The target is an OmpR/PhoB-type domain-containing protein from Actinosynnema sp. ALI-1.44.

Target sequence: MLSDDGSPVRIGSGRLRCLLAALVLKANNVVGFDELVEAVWGDDLPANPRPAVYTLVARLRAIIGNAAAIEAGADGYRLGSRRSRRGVGVVA

Starting minibinder sequence: MSEELRRILRELAEMFADVAAQGRLSEEEKREEMRFIFEGMREEYADEIRRFSEEDRRILEEIERLIETESPRETLARIREILRRN

This is the structural model for those sequences.
């Protein structure tokens, strides 16, 4: 049984880790909604996959903070290396 | 406004901004996604929301109505305005 839609586990939830892994694997490239849904849920799809992705991304942004930027694209999300020019992980 | 409501509103604003940015969704589809996001948030934070003051609860109710009556961008703008007030 998989955990819910990222309910309260540290960074920690299996779904948040899967989301991060999918984004990191293709850093700087947009990962489409279908690919993110597949990476996070596999065969155990949520009733409303796109809203579930939006929610997990918001949670992931809160966790990773300034370490990286997650940007919405036309049909998915992209992990930037500290957002285009955010520097080296030290906050400006 | 309570700190819990502020956190909820910041999360909603972030997610609604992502929805509004979707170039492949119609306005109706964006509204539907925002509706499901809002409903999921209420379920997740049900305990916190039960403890909200009536004023804080009215803010959430206003946002729920705006999802149905206004454009995604207008709803987002209202959330951001509420956050600025605090």
């Amino acid at each position: 049984m998989l955990s819910d839609d990222g309910s309260p586990v540290r960074i920690g939830s299996g779904r948040l880790r899967c989301l991060l892994a999918a984004l990191v694997l293709k850093a700087n490239n947009v990962v489409g909604f279908d690919e993110l849904v597949e990476a996070v849920w596999g065969d155990d799809l949520p009733a409303n996959p796109r809203p579930a992705v939006y929610t997990l991304v918001a949670r992931l942004r809160a966790i990773i903070g300034n370490a990286a930027a997650i940007e919405a694209g036309a049909d998915g999300y992209r992990l930037g290396s500290r957002r285009s020019r955010r520097g080296v992980g030290v906050v400006a | 406004m309570s700190e819990e409501l502020r956190r909820i509103l910041r999360e909603l604003a972030e997610m609604f901004a992502d929805v509004a940015a979707q170039g492949r969704l119609s306005e109706e589809e964006k509204r539907e996604e925002m509706r499901f996001i809002f409903e999921g948030m209420r379920e997740e934070y049900a305990d916190e929301i039960r403890r909200f003051s009536e004023e804080d609860r009215r803010i959430l109710e206003e946002i729920e109505r705006l999802i149905e009556t206004e454009s995604p961008r207008e709803t987002l703008a209202r959330i951001r305005e509420i956050l600025r007030r605090n």

Nothing was measured in a lab: every structure and outcome here is a computer prediction.

## Round 1: Both helices and the loop

The first substitutions were E14N/M15K/L25M/F36M. In the binder's helix 1, E14 touched the target's A58, and M15 lay against Y54, T55 and A58. Loop residue L25 grazed target Y54, while F36 in helix 2 met N48 and P51.

The predicted binding verdict was unfavorable. The variant could not be placed reliably on the target, leaving the responsible substitution unknown.

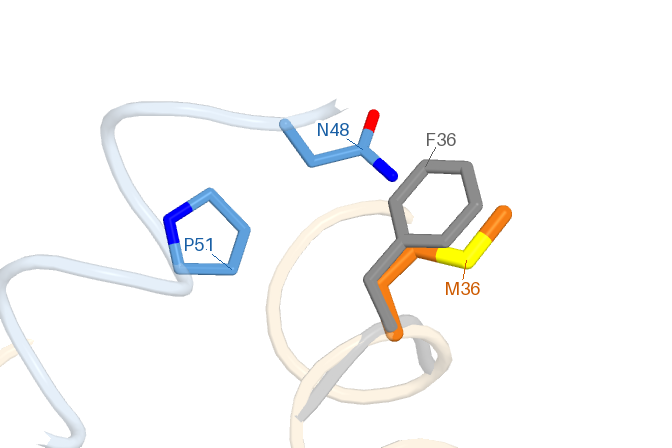
F36M overlaid on the parent's pose near target N48 and P51, with the old side chain gray, the new one orange and target residues blue. In every panel, a dashed line is a polar contact in that particular model; only those that persist from model to model count as bonds in the text.

## Round 2: Larger side chains

Next came V19I/Q22F/G23S/F36W. V19 rested on target Y54, loop residue Q22 touched F33 and Y54, G23 brushed A74, and F36 met N48 and P51.

One would expect this variant to bind about as tightly as the parent, which was retained. F22 additionally reached target A72 and Y77, and S23 formed a backbone hydrogen bond with A74. However, W36 lost target P51, M15 lost T55 and D18 lost Y54, so gains and losses may have cancelled.

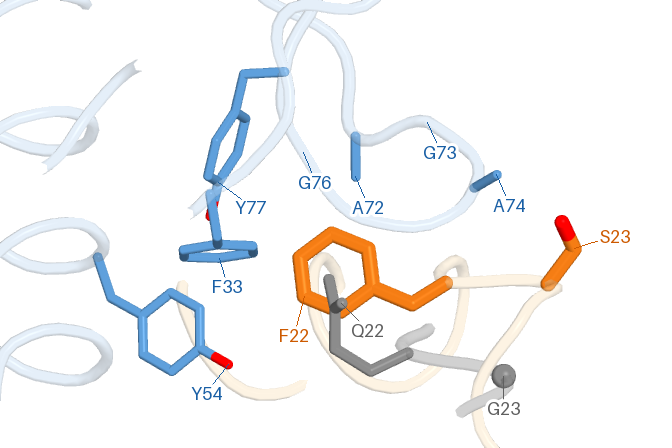
Q22F/G23S beside target F33, Y54, A72, A74 and Y77.

## Round 3: Moving charges

This round tried D18M/Q22E/L25R/E44S. The binder's D18 lay against target Y54, A72 and Y77, with a salt bridge to R61 and a hydrogen bond to Y77. E44 paired with target R59, while Q22 and L25 sat by Y54.

I'd call the set a loser for predicted binding. No dependable pose emerged. Removing two acidic partners of target arginines is a plausible cause, though neither change was isolated.

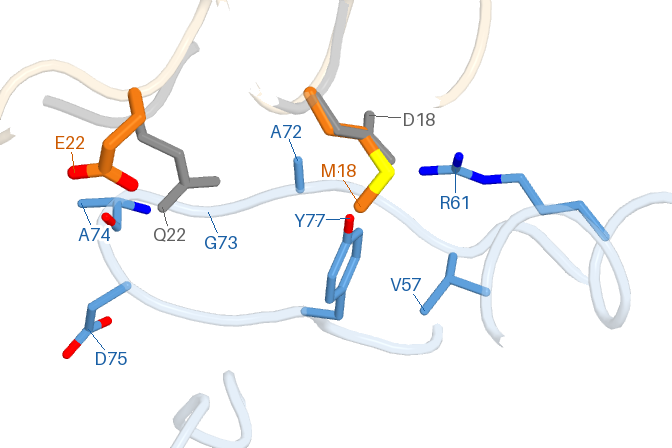
D18M/Q22E overlaid on the parent's pose near target R61, A72 and Y77.

## Round 4: Position 36

F36N replaced the helix 2 ring that touched target N48 and P51 with a small amide.

The variant was predicted to engage the target less tightly than the parent. Its placement was uncertain, but in this setting the ring's contact with the target's proline may have helped seat helix 2.

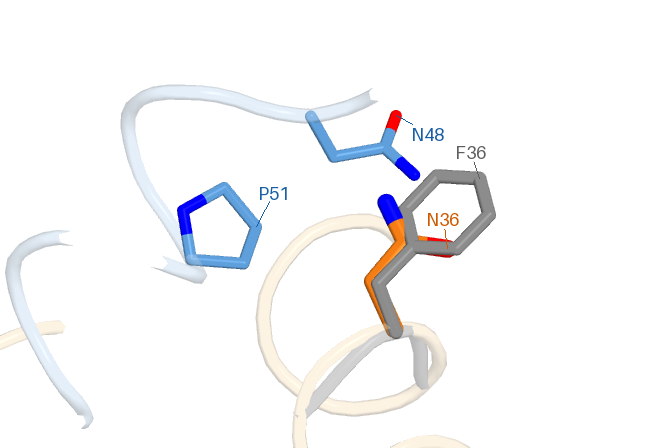
F36N overlaid on the parent's pose beside target N48 and P51.

## Round 5: Four aromatics

M15Y/Q22F/L25W/E33W changed four binder residues that all bordered target Y54. Among them, E33 in helix 2 hydrogen-bonded to that tyrosine and formed a salt bridge with R50.

Per the model, the combination probably impaired recognition severely. There was no trustworthy pose to inspect. Four rings may have crowded the tyrosine, and tryptophan could not supply E33's charge.

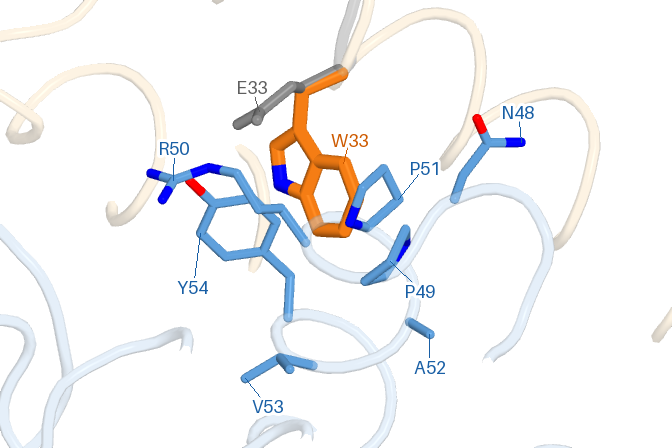
E33W overlaid on the parent's pose near target R50, P51 and Y54.

## Round 6: An isomer swap

I37L altered a helix 2 residue that sat against target P51 and Y54.

The computed verdict was unfavorable, with no clear binding arrangement. Leucine is the same size as isoleucine but branches farther from the backbone, so shape may matter here.

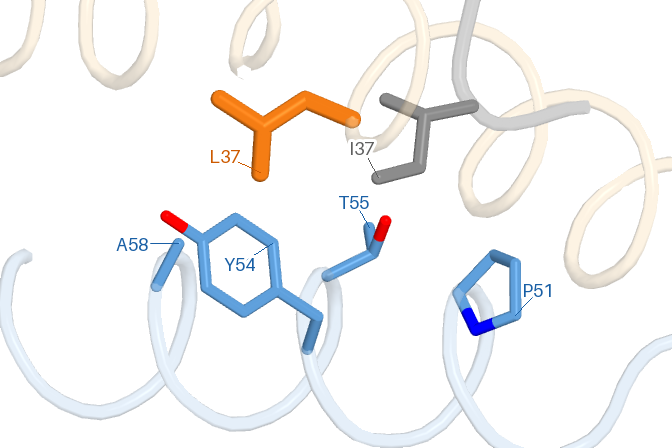
I37L near target P51, Y54 and T55.

## Round 7: Position 18

D18Y replaced the helix 1 aspartate that bonded to target R61 and Y77.

One would expect weaker binding than the parent's. The model found no convincing pose. Tyrosine cannot form the salt bridge and needs much more room, and either could explain the decline.

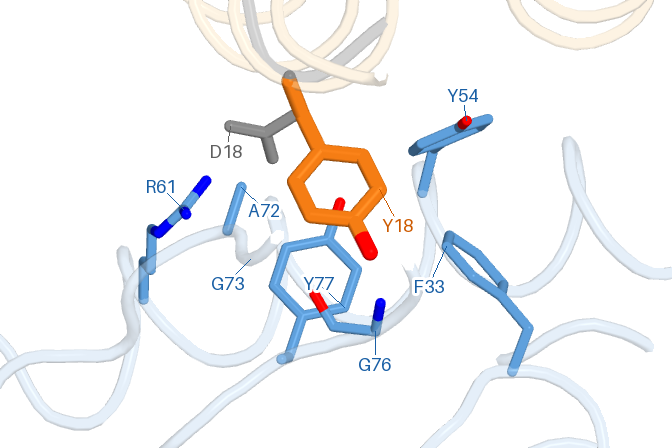
D18Y overlaid on the parent's pose near target Y54, R61 and Y77.

## Round 8: Position 15

M15A shortened the helix 1 side chain that spanned target Y54, T55 and A58.

I'd call M15A a big winner for predicted binding, and it became the new parent. A15 touched only target Y54, while E33 lost its hydrogen bond to Y54 and its close packing with R50. These losses don't explain the gain. Perhaps the long methionine had kept the binder from settling comfortably against the target's helix.

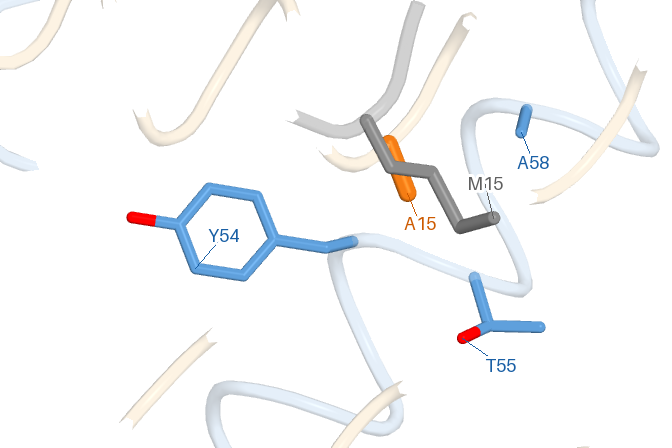
M15A facing target Y54, T55 and A58.

## Round 9: Around the target's tyrosine

V19L/Q22K/E33Y/F36M followed. In the new parent, V19 touched target Y54 and Q22 hydrogen-bonded to the G73 backbone. E33 paired with target R50, and both E33 and F36 contacted P51.

The variant was modelled as engaging the target far less tightly, and its position was unresolved. Losing E33's salt bridge while adding a lysine near an arginine-rich surface may have contributed.

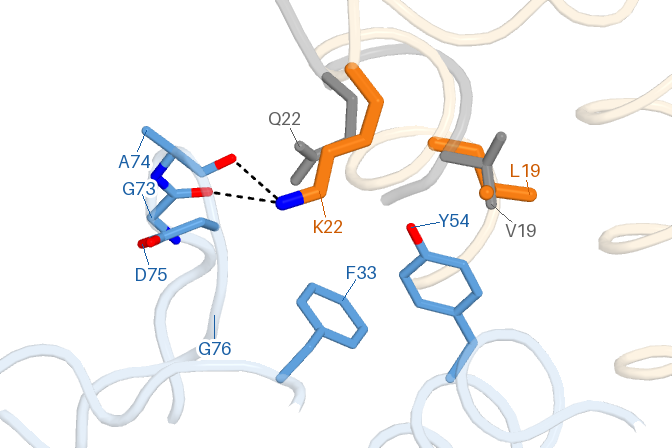
Q22K/V19L near target F33, Y54 and G73.

## Round 10: Position 14

E14R reversed the charge of a helix 1 residue that touched target A58 and, in this parent, formed a salt bridge with R61.

Per the model, it probably damaged recognition badly. No reliable pose remained. Repulsion between the new arginine and the target's R61 is the likeliest reason.

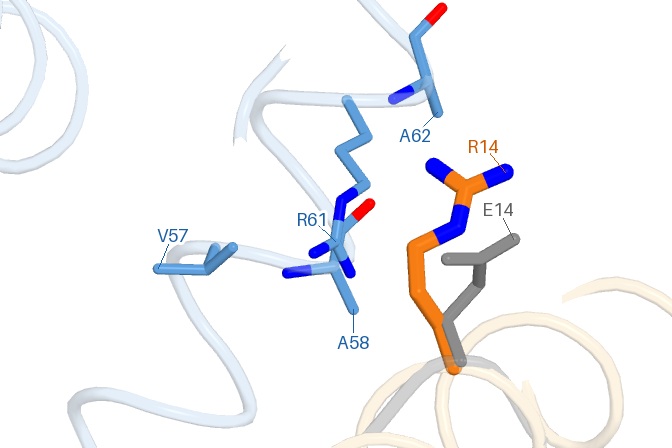
E14R overlaid on the parent's pose near target A58 and R61.

## Round 11: The loop and helix 2

In R24N/L25M/E33S/I37M, two substitutions replaced salt-bridging residues: loop residue R24 paired with target D75, and E33 with R50. L25 skimmed target Y54, and I37 lay against P51 and Y54.

The predicted verdict was strongly unfavorable. Both methionines kept their predecessors' contacts, but N24 made no lasting contact and S33 only brushed target P51. That points toward the two lost bridges, without separating them.

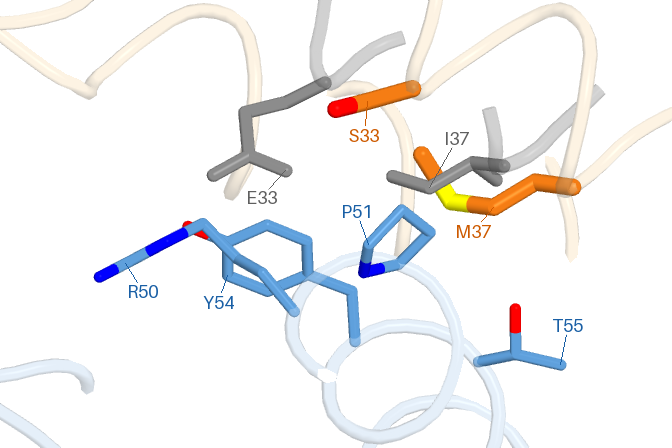
I37M/E33S beside target R50, P51 and Y54.

## Round 12: Three leucines and a histidine

Next was E11L/E14L/F36H/Y45L. In helix 1, E11 paired with target R59, while E14 paired with R61 and touched A58. In helix 2, F36 met target N48 and P51, and Y45 grazed R59.

One would expect tighter binding from this variant, which became the parent. L11 lay against target A58 and R59, L14 touched A58, H36 kept the old ring's contacts, and L45 had no steady partner. Nonpolar cover around target A58 may have outweighed two lost salt bridges, although no single substitution can take the credit.

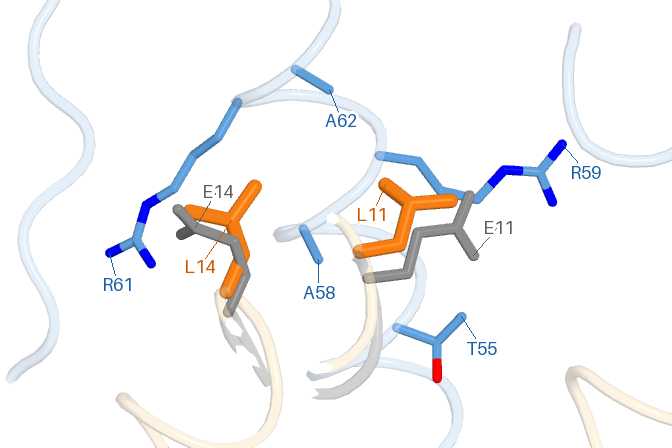
E11L/E14L near target A58, R59 and R61.

## Round 13: Revisiting helix 1

L11N/L14E/A15L/H36N changed both leucines beside target A58, the alanine touching Y54, and the histidine against N48 and P51.

I'd call this a heavy loser for predicted binding, with no credible pose. Making positions 11 and 14 polar again may have undone the nonpolar patch, but the other two substitutions could also have mattered.

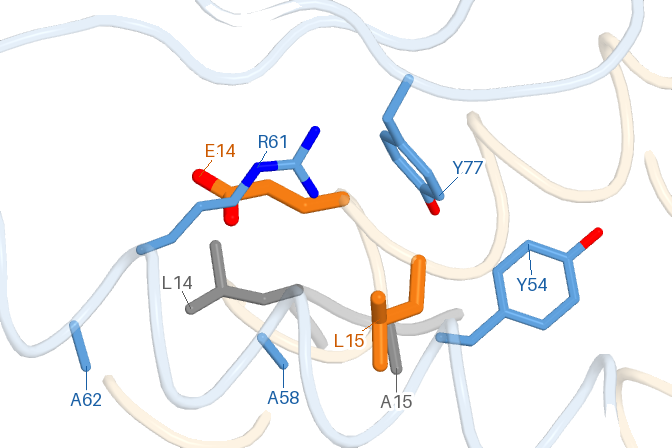
A15L/L14E near target Y54, A58 and R61.

## Round 14: Four interface positions

Then came A15L/Q22M/H36N/I37V. A15 and I37 touched target Y54, and both H36 and I37 met P51. Q22 lay against target A74 and hydrogen-bonded to the G73 backbone.

This binder was predicted to engage the target more tightly, and it became the parent. The pose shifted. M22 nestled among target F33, A72, A74 and Y77, N36 touched R50, P51 and Y54, and L15 and V37 both met Y54. R24 gained a backbone hydrogen bond with target A74, while L11 lost R59 and L14 lost A58.

Methionine plausibly suited that largely nonpolar pocket, though its effect was not isolated. A15L and H36N had also appeared in round 13, and asparagine at 36 had hurt in round 4, so their value probably depends on their neighbors and the pose.

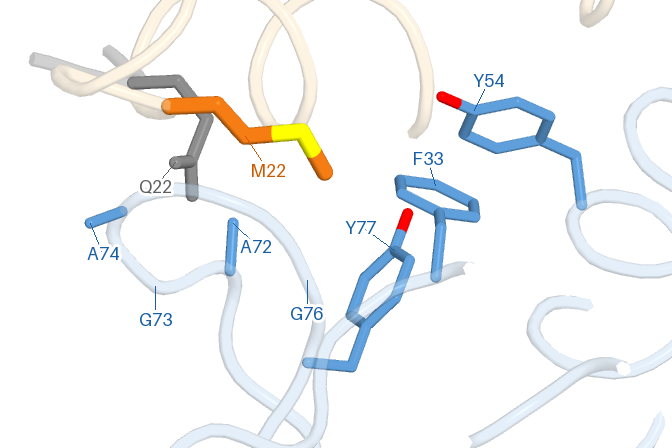
Q22M among target F33, A72, A74 and Y77, with the old binder overlaid on the new pose.

## Round 15: Nonpolar replacements

L15M/L25W/E33I/E43P came next. L15 touched target Y54, L25 brushed A74, and E33 bonded to R50 and Y54. E43, in helix 2, had no steady target partner.

Per the model, recognition probably suffered greatly, and no pose was dependable. Isoleucine cannot make E33's polar bonds, proline tends to break helices, and methionine had already looked costly at 15, so several causes are possible.

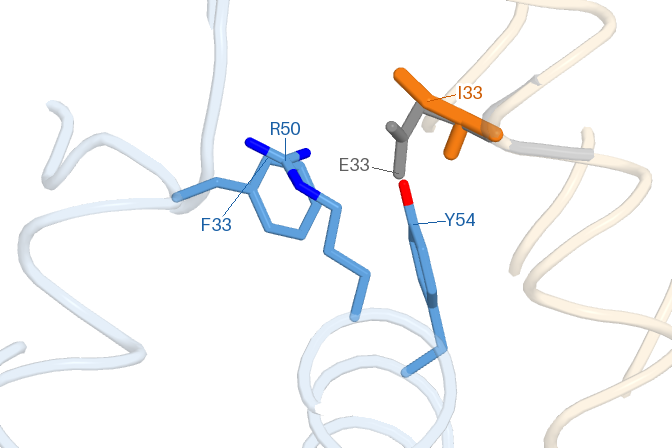
E33I overlaid on the parent's pose near target F33, R50 and Y54.

## Round 16: Charged positions

D18E/R24M/E39D/E44R altered three salt-bridging residues: D18 paired with target R61, R24 with D75, and E44 with R59. E39, in helix 2, touched target P51.

The computed verdict was sharply unfavorable, and the binder's placement was unclear. R24M removed a complementary charge, and E44R likely set one arginine against another, though the two subtler swaps cannot be cleared.

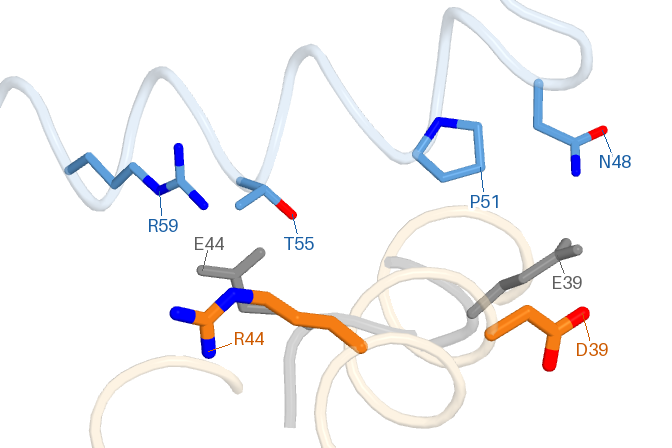
E44R/E39D overlaid on the parent's pose near target P51, T55 and R59.

## Round 17: Position 24

R24K changed the loop arginine that paired with target D75 and made a backbone hydrogen bond with A74.

One would expect about the same binding as the parent, which was retained. Lysine preserved both interactions, suggesting that either long, positive side chain serves here.

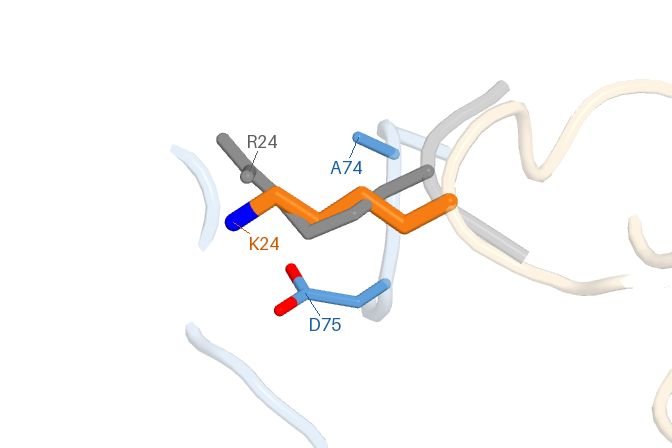
R24K beside target A74 and D75.

## What the predictions favor

The best design came from round 14 and was predicted to bind far better than the start, with a confidently modelled interface. It carried E11L/E14L/M15L/Q22M/F36N/I37V/Y45L.

Final sequence: MSEELRRILRLLALLFADVAAMGRLSEEEKREEMRNVFEGMREELADEIRRFSEEDRRILEEIERLIETESPRETLARIREILRRN

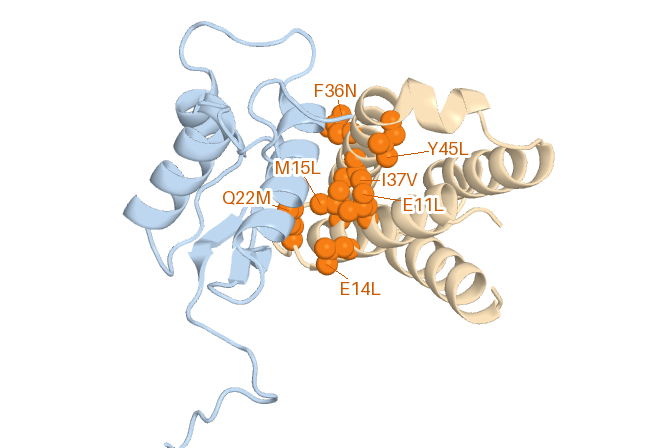
The final complex, with the target pale blue, the binder pale orange and side chains that differ from the start as orange spheres.

The predictions favor surrounding the target's Y54 with modest side chains, here the binder's L15, V19, N36 and V37. They also favor a nonpolar residue at 22 reaching target F33, A72 and Y77, and leucines at 11 and 14, with L11 covering target A58. Much of this evidence came from combined substitutions, and position 36 depended on context.

Around that center, the favored design matched charges: binder D18 with target R61, E33 with R50, E44 with R59, and arginine or lysine at 24 with D75. The backbone of binder residues 23 and 24 also hydrogen-bonded to target A74. Every variant that replaced D18, E33 or E44 fared worse, though only D18 was changed alone. The predictions argue against positive charges facing the target's arginines, methionine at 15, and several bulky rings crowded around target Y54.